# Fitting a nanobody to an acyl-CoA thioester hydrolase

How does a binder grip a surface that is neither simply oily nor simply charged? This site on an acyl-CoA thioester hydrolase from Bacillota mixes strands and loops, with hydrophobic side chains lying among charged and polar ones. A partner must cover the former without stranding the latter away from water.

Target sequence: MTEITPYRRKAQYYETDQMGIIHHSNYIRWFEETRVDYLDKCEISYQRIEEIGIIIPVLEVLATYKEMVRFNDQVLIYTKVDEYTGTRLTLSYEIRNQTNELLTTGYSKHCFLSAETGRLISLKKSFPEVHQKFLNM

Starting nanobody: QVQLVESGGGLVQAGGSLRLSCAASRSSFRFVIMGWYRQAPGKQRELVADIDNGGDTYYADSVKGRFTIARDNAKNTAYLQMNSLKPEDTAVYYCNAKGGFGKGPALWGQGTQVTVSS

Co-folded model of the target and the binder:
Amino acid sequence: MTEITPYRRKAQYYETDQMGIIHHSNYIRWFEETRVDYLDKCEISYQRIEEIGIIIPVLEVLATYKEMVRFNDQVLIYTKVDEYTGTRLTLSYEIRNQTNELLTTGYSKHCFLSAETGRLISLKKSFPEVHQKFLNM
Amino acid sequence: QVQLVESGGGLVQAGGSLRLSCAASRSSFRFVIMGWYRQAPGKQRELVADIDNGGDTYYADSVKGRFTIARDNAKNTAYLQMNSLKPEDTAVYYCNAKGGFGKGPALWGQGTQVTVSS
Repeated sequence: MTEITPYRRKAQYYETDQMGIIHHSNYIRWFEETRVDYLDKCEISYQRIEEIGIIIPVLEVLATYKEMVRFNDQVLIYTKVDEYTGTRLTLSYEIRNQTNELLTTGYSKHCFLSAETGRLISLKKSFPEVHQKFLNM
Repeated sequence: QVQLVESGGGLVQAGGSLRLSCAASRSSFRFVIMGWYRQAPGKQRELVADIDNGGDTYYADSVKGRFTIARDNAKNTAYLQMNSLKPEDTAVYYCNAKGGFGKGPALWGQGTQVTVSS
């Protein structure tokens, strides 16, 4: 598959802390926004997945901060699939400025649940069409 | 090494048009975003327009409706059509291209001067 374009956003005033930089917790929310955008661009949107009865909880998130981000900075957030097994998904993130200098890295780890039962599922067994889409990411 | 080569700048009267081109020196190299920044004397470099490999575009408010960006993915070339030019558009225009995840800093062209006379 061709490379997926990064998620673009502007750092907001309400996201800053007392130091005048983006509070470290907001990067986790930026990863979520990016993940939603990424899945949309891969044609396996959260909306579609949830409509057919799949929930994708977050198990772990890590952010590594390299450079500060300030109000009004425009950032590009790139995503890559590190691992997909049918039962687990790991995404990596790179947050870069307009000149593509690296500002923050991170990852998130996920599993899949049935919305009906709340139990862990294998997409390969339970939703083979969705499984193929994740494999093709 | 991949280089970006800009062309199409010059002197034009207000209300006129110019078309900028930016070609990668190796057509097999792929970029996820190509676009233009501009820098007027004494000012910071600002994003003018960019376009991703799927055709989605972004324009600065100051150029919306007057500028159109396009790309030819096969030729690794981007084009900026600049219509209804104003003296405020006078600047050096720099082509910029970004690779995907993990591809490092953006590439920059050397710049092309656009001068809009009143």

All structures and changes in binding here come from computation, not measurement. Numbering runs sequentially along each chain rather than following an antibody scheme. Each trial alters the template, meaning the best design so far, and is judged against it.

## Trial 1: F101R

How would F101R change the interaction with the target?

Result: It is predicted to weaken it greatly. Binder F101, in the CDR3 loop, lies against target Y78, T79, K80, S92, Y93 and E94. With arginine, the nanobody cannot be placed reliably. A flexible, charged chain is probably a poor substitute for a flat ring on these strands.

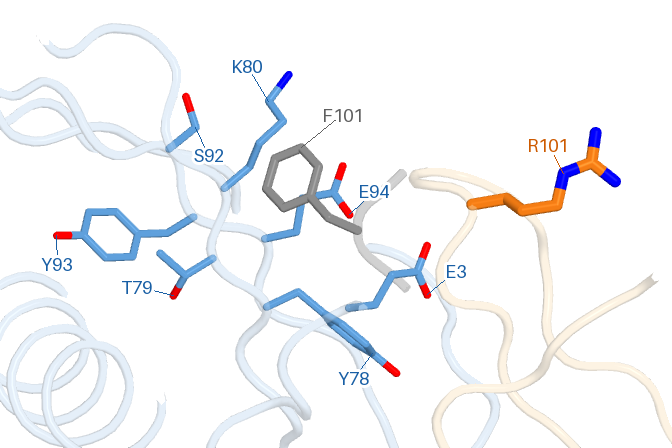
F101R laid onto the template's pose near target Y78, K80 and E94, with the old side chain gray, the new one orange and target residues blue. Dashes in these pictures mark polar contacts in a single prediction; the text follows the consensus of the predictions, so the two can differ.

## Trial 2: F101W

Is F101W favourable or unfavourable for binding?

Result: Strongly unfavourable, by prediction. Tryptophan keeps an aromatic face for the same patch, yet no dependable pose emerges. Its larger double ring may not sit as phenylalanine does.

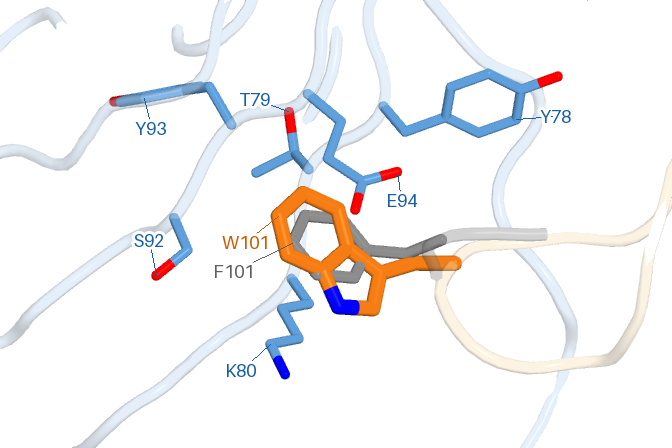
F101W beside target Y78, T79, K80, S92, Y93 and E94.

## Trial 3: K98R

Does K98R give better affinity than the template has?

Result: No, predicted affinity is far poorer. Binder K98, in CDR3, rests against target L76, Q98 and N100 and hydrogen-bonds to the Q98 backbone. Arginine keeps the charge but leaves the binding geometry uncertain, perhaps because its broad tip fits badly where lysine's compact one reaches the backbone.

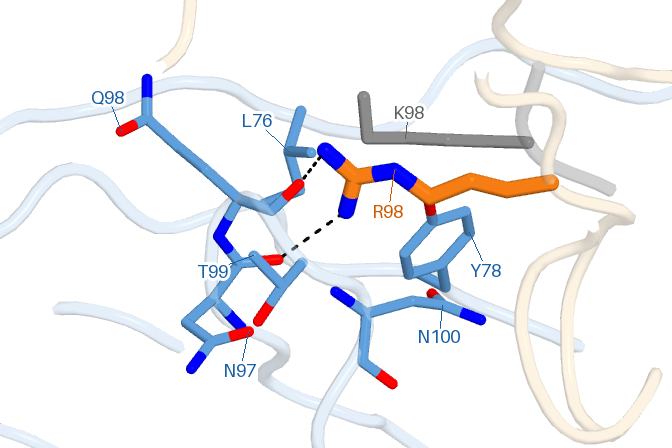
K98R near target L76, Y78, Q98 and N100.

## Trial 4: R30S and N53S

Do R30S and N53S reduce affinity for the target?

Result: No, they raise the predicted affinity, and both enter the template. In CDR1, binder R30 has no consistent contact, while S30 grazes target E3. In CDR2, N53 hydrogen-bonds to the E3 backbone, while S53 only brushes target T5. Binder Y58 also loses its packing against target R8. These contacts do not explain the gain, and neither substitution can take the credit alone.

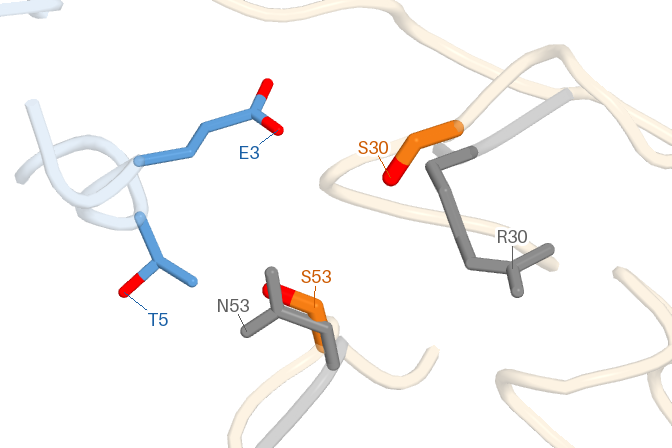
N53S and R30S with target E3 and T5.

## Trial 5: F101W and A106V

Could F101W with A106V weaken the interaction?

Result: Yes, it is expected to weaken it severely. Binder W101 covers the same target residues as phenylalanine, but V106 merely skims target N100, lacking alanine's backbone hydrogen bond to target T99. Binder K98 loses target L76 and the Q98 backbone bond, and binder G102 loses its bond to target E94. Added bulk may shift CDR3. Since F101W fares badly alone, valine's share is unclear.

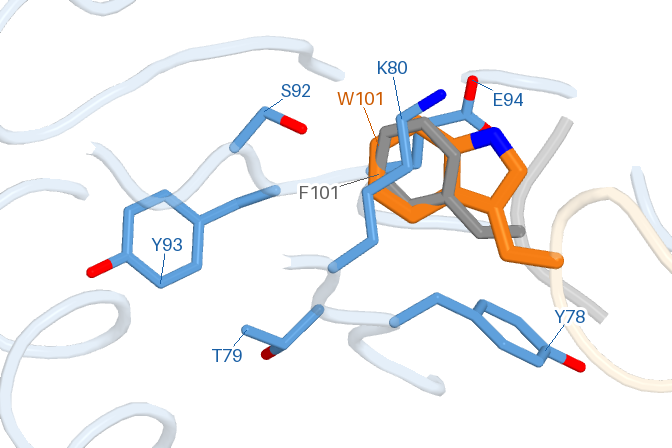
F101W among target Y78, K80, S92 and E94.

## Trial 6: D52E and G99S

How would D52E and G99S change the interaction?

Result: They should strengthen it, the prediction says, and both are carried forward. Binder D52, in CDR2, simply rests against target T5. Glutamate, one carbon longer, also hydrogen-bonds to T5 and reaches target R8, packing against it and forming a salt bridge. Binder Y58 regains R8 too. CDR3 position 99 only grazes target Y78 and N100 either way, so glutamate's reach is the likelier explanation, though it is not tested alone.

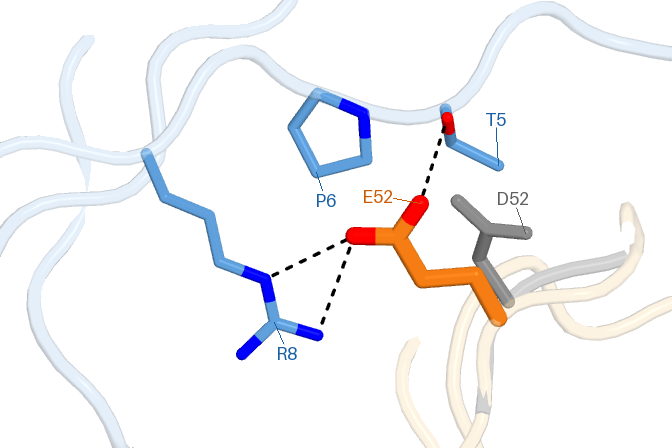
D52E with target T5, P6 and R8.

## Trial 7: S99G and K103S

Are S99G and K103S favourable or unfavourable?

Result: Neither; the pair looks neutral in the model, so the template stands. Binder position 99 keeps its light contacts. In CDR3, K103 scarcely meets target R96, whereas S103 hydrogen-bonds to R96 through its backbone and also bonds to target N100. Binder V32 loses target P6. That loss may offset the new bonds, or exposed bonds may offer little over those with water.

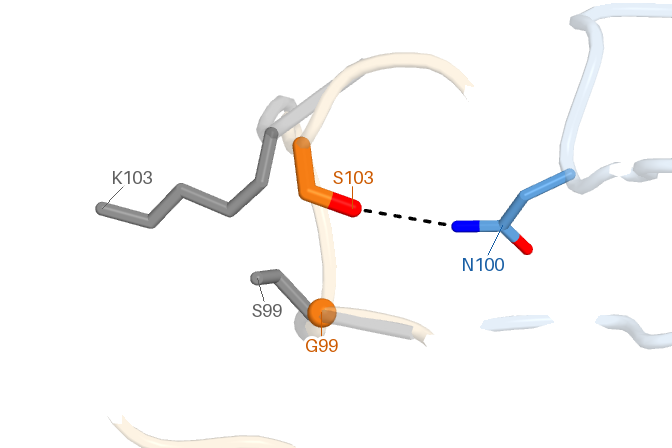
S99G and K103S with target N100.

## Trial 8: Y58N and S99G

Do Y58N and S99G improve on the template's affinity?

Result: No, computed affinity is much poorer, and the complex has no trustworthy arrangement. In the template, binder Y58, in CDR2, lies against target R8. Because S99G is tolerated in trial 7, suspicion falls on asparagine, which offers arginine far less surface.

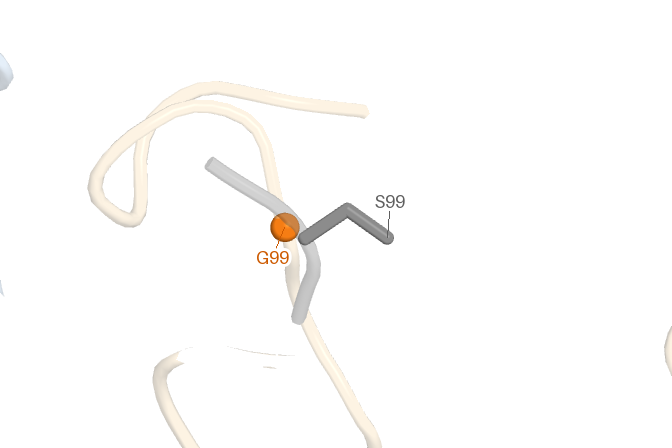
S99G laid onto the template's pose, with no target residue near enough to draw.

## Trial 9: F29S and K103S

Do F29S and K103S reduce affinity?

Result: No, predicted affinity stays about level, and neither is kept. Binder position 29, in CDR1, makes no lasting contact as either residue. S103 again turns a glancing contact with target R96 into a backbone hydrogen bond, again without evident benefit.

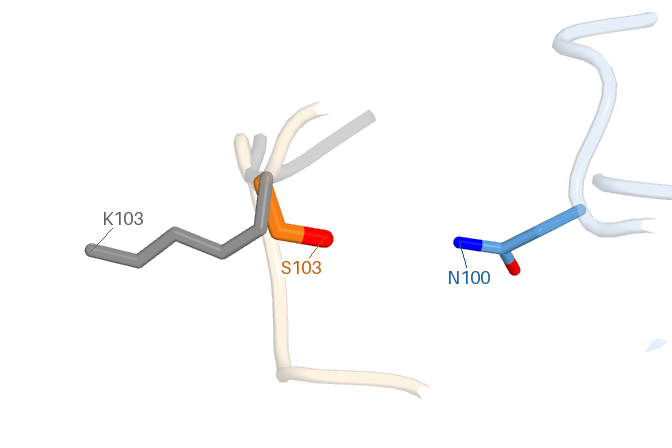
K103S near target N100.

## Trial 10: G100A

Could G100A weaken the interaction?

Result: Unlikely; it is predicted to strengthen it, and it joins the template. Binder G100, in CDR3, only brushes target E3 and Y78, while alanine packs against E3. Binder V32 gains target T5, K103 gains E3 and A106 gains N100. In exchange, binder K98 leaves N100, and the backbones of G102 and G104 lose their hydrogen bonds to target E94 and N100. The methyl group plausibly improves packing and restrains the loop enough to outweigh those losses.

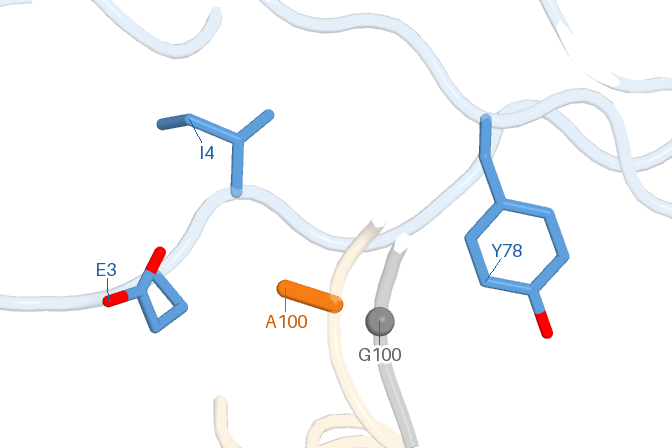
G100A with target E3, I4 and Y78.

## Trial 11: Y58V and A106N

How would Y58V and A106N change the interaction?

Result: They would weaken it, according to the model. Binder V58 still meets target R8, and N106 adds a hydrogen bond to alanine's packing against target N100. The contacts show no obvious cause, although valine cannot offer arginine an aromatic face.

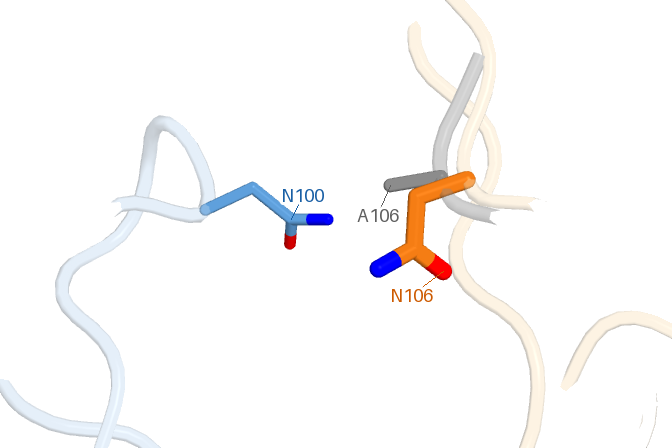
A106N beside target N100.

## Trial 12: I33G and N96Y

Are I33G and N96Y favourable or unfavourable?

Result: Very unfavourable for predicted binding, with no convincing pose. Binder I33, in CDR1, spans target P6 and L76, and glycine removes that hydrophobic side chain. Tyrosine adds bulk where CDR3's N96 just reaches target Q98. A cavity, crowding or both could be responsible.

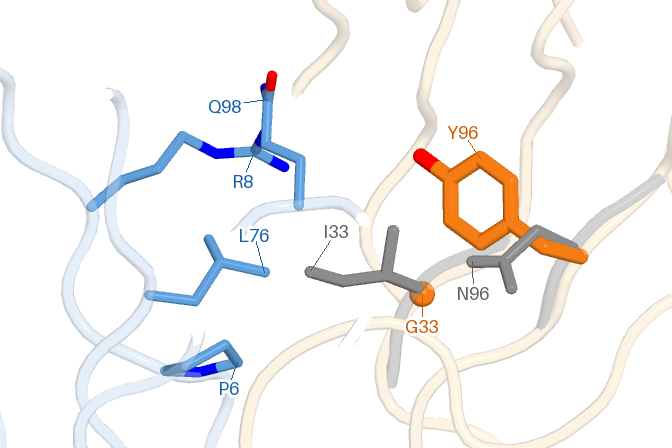
I33G and N96Y laid onto the template's pose near target P6, R8, L76 and Q98.

## Trial 13: E52L and S99A

Do E52L and S99A give better affinity than the template?

Result: No, the modelled affinity falls sharply, and the placement becomes unreliable. Binder E52 packs against target T5 and pairs with R8, a salt bridge leucine cannot make. That seems likelier to matter than alanine at 99, where serine only grazes target Y78, but the two are not separated.

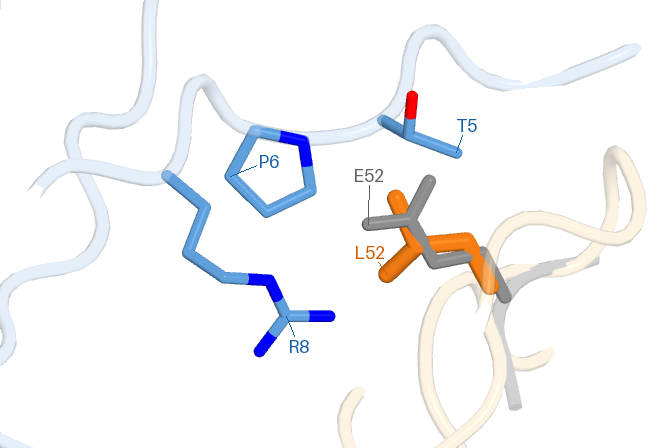
E52L with target T5, P6 and R8.

## Trial 14: I33V and Y58F

Do I33V and Y58F reduce affinity?

Result: Yes, they lower the predicted affinity. Binder V33, one carbon smaller, keeps target P6 but loses L76, while F58 still lies against target R8. The shorter reach is a plausible cause, though tyrosine's missing hydroxyl may contribute.

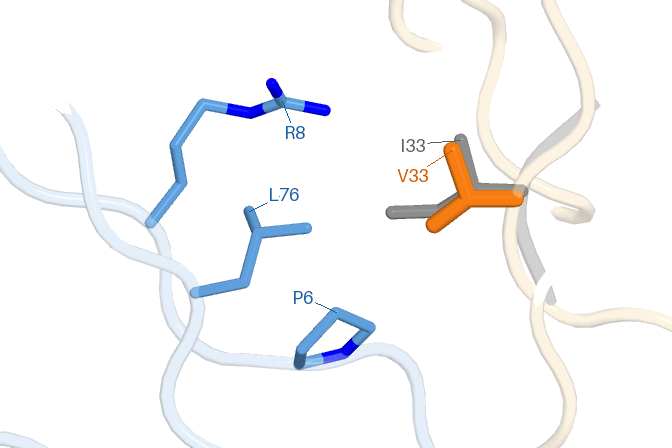
I33V with target P6, R8 and L76.

## Trial 15: D50W

Could D50W weaken the interaction?

Result: Yes, a large weakening is predicted. Binder D50, in CDR2, forms a salt bridge with target R8, and the tryptophan variant finds no credible docking position. Lost charge and added bulk may both contribute.

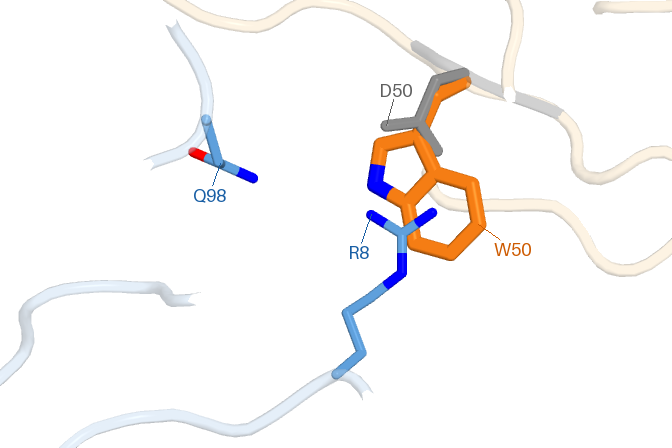
D50W laid onto the template's pose near target R8 and Q98.

## Trial 16: S53N and K98Q

How would S53N and K98Q change the interaction?

Result: They are computed to weaken it greatly, leaving the pose in doubt. Binder S53 only skims target E3 and T5, and asparagine is compatible with the starting complex. Glutamine is more suspect: shorter and uncharged, it may not reproduce binder K98's packing against target L76 and Q98 or its bond to the Q98 backbone.

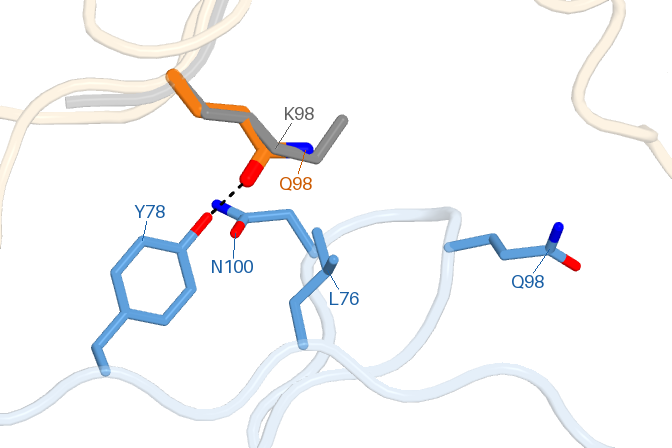
K98Q near target L76, Y78, Q98 and N100.

## Trial 17: S99R and F101N

Are S99R and F101N favourable or unfavourable?

Result: Highly unfavourable in the prediction, with no well-defined complex. Asparagine removes binder F101's ring from the target strands, while arginine adds bulk where S99 lightly meets target Y78. The lost ring fits the earlier results at 101, but arginine may also do harm.

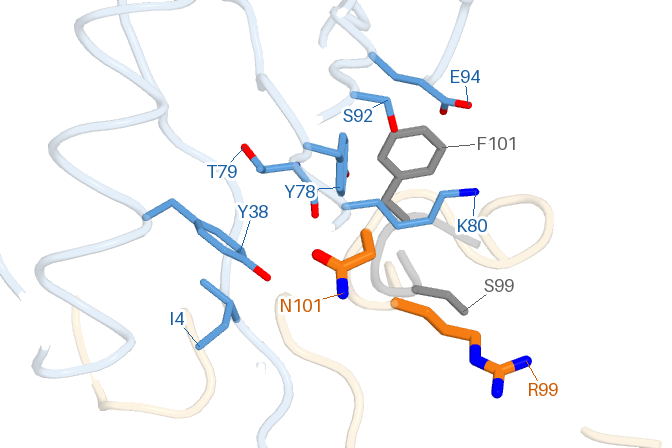
F101N and S99R near target Y78, K80, S92 and E94.

## What this target wants from a binder

The best design is the template from trial 10, carrying R30S, D52E, N53S, G99S and G100A. Its predicted binding is far better than the starting nanobody's, with moderate confidence in the interface.

Final sequence: QVQLVESGGGLVQAGGSLRLSCAASRSSFSFVIMGWYRQAPGKQRELVADIESGGDTYYADSVKGRFTIARDNAKNTAYLQMNSLKPEDTAVYYCNAKSAFGKGPALWGQGTQVTVSS

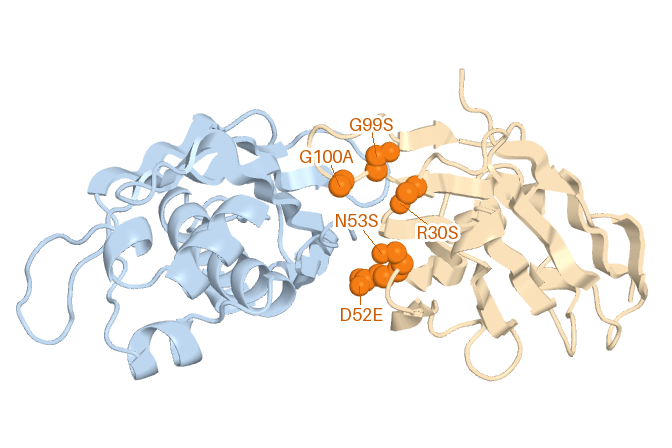
The final complex, with the target pale blue, the binder pale orange and side chains that differ from the start as orange spheres.

The predictions favour phenylalanine at binder 101, against the target strands around Y78 and E94, and lysine at 98, between target L76 and the Q98 backbone. Around target R8 they favour two acids, D50 and the longer E52, with Y58 alongside. Binder I33 supplies the hydrophobic reach to span target P6 and L76, and a small alanine at 100 suits target E3. The evidence for 33, 52 and 58 comes only from paired substitutions. Binder V32 and the framework residues Y37 and W108 also contact the target, but are untested.

The predictions argue against removing the acids, shrinking 33 or 58, and assuming that a similar residue will serve at 98 or 101. They also give no reason to chase hydrogen bonds at 103 or 106, where extra bonds come with no predicted gain.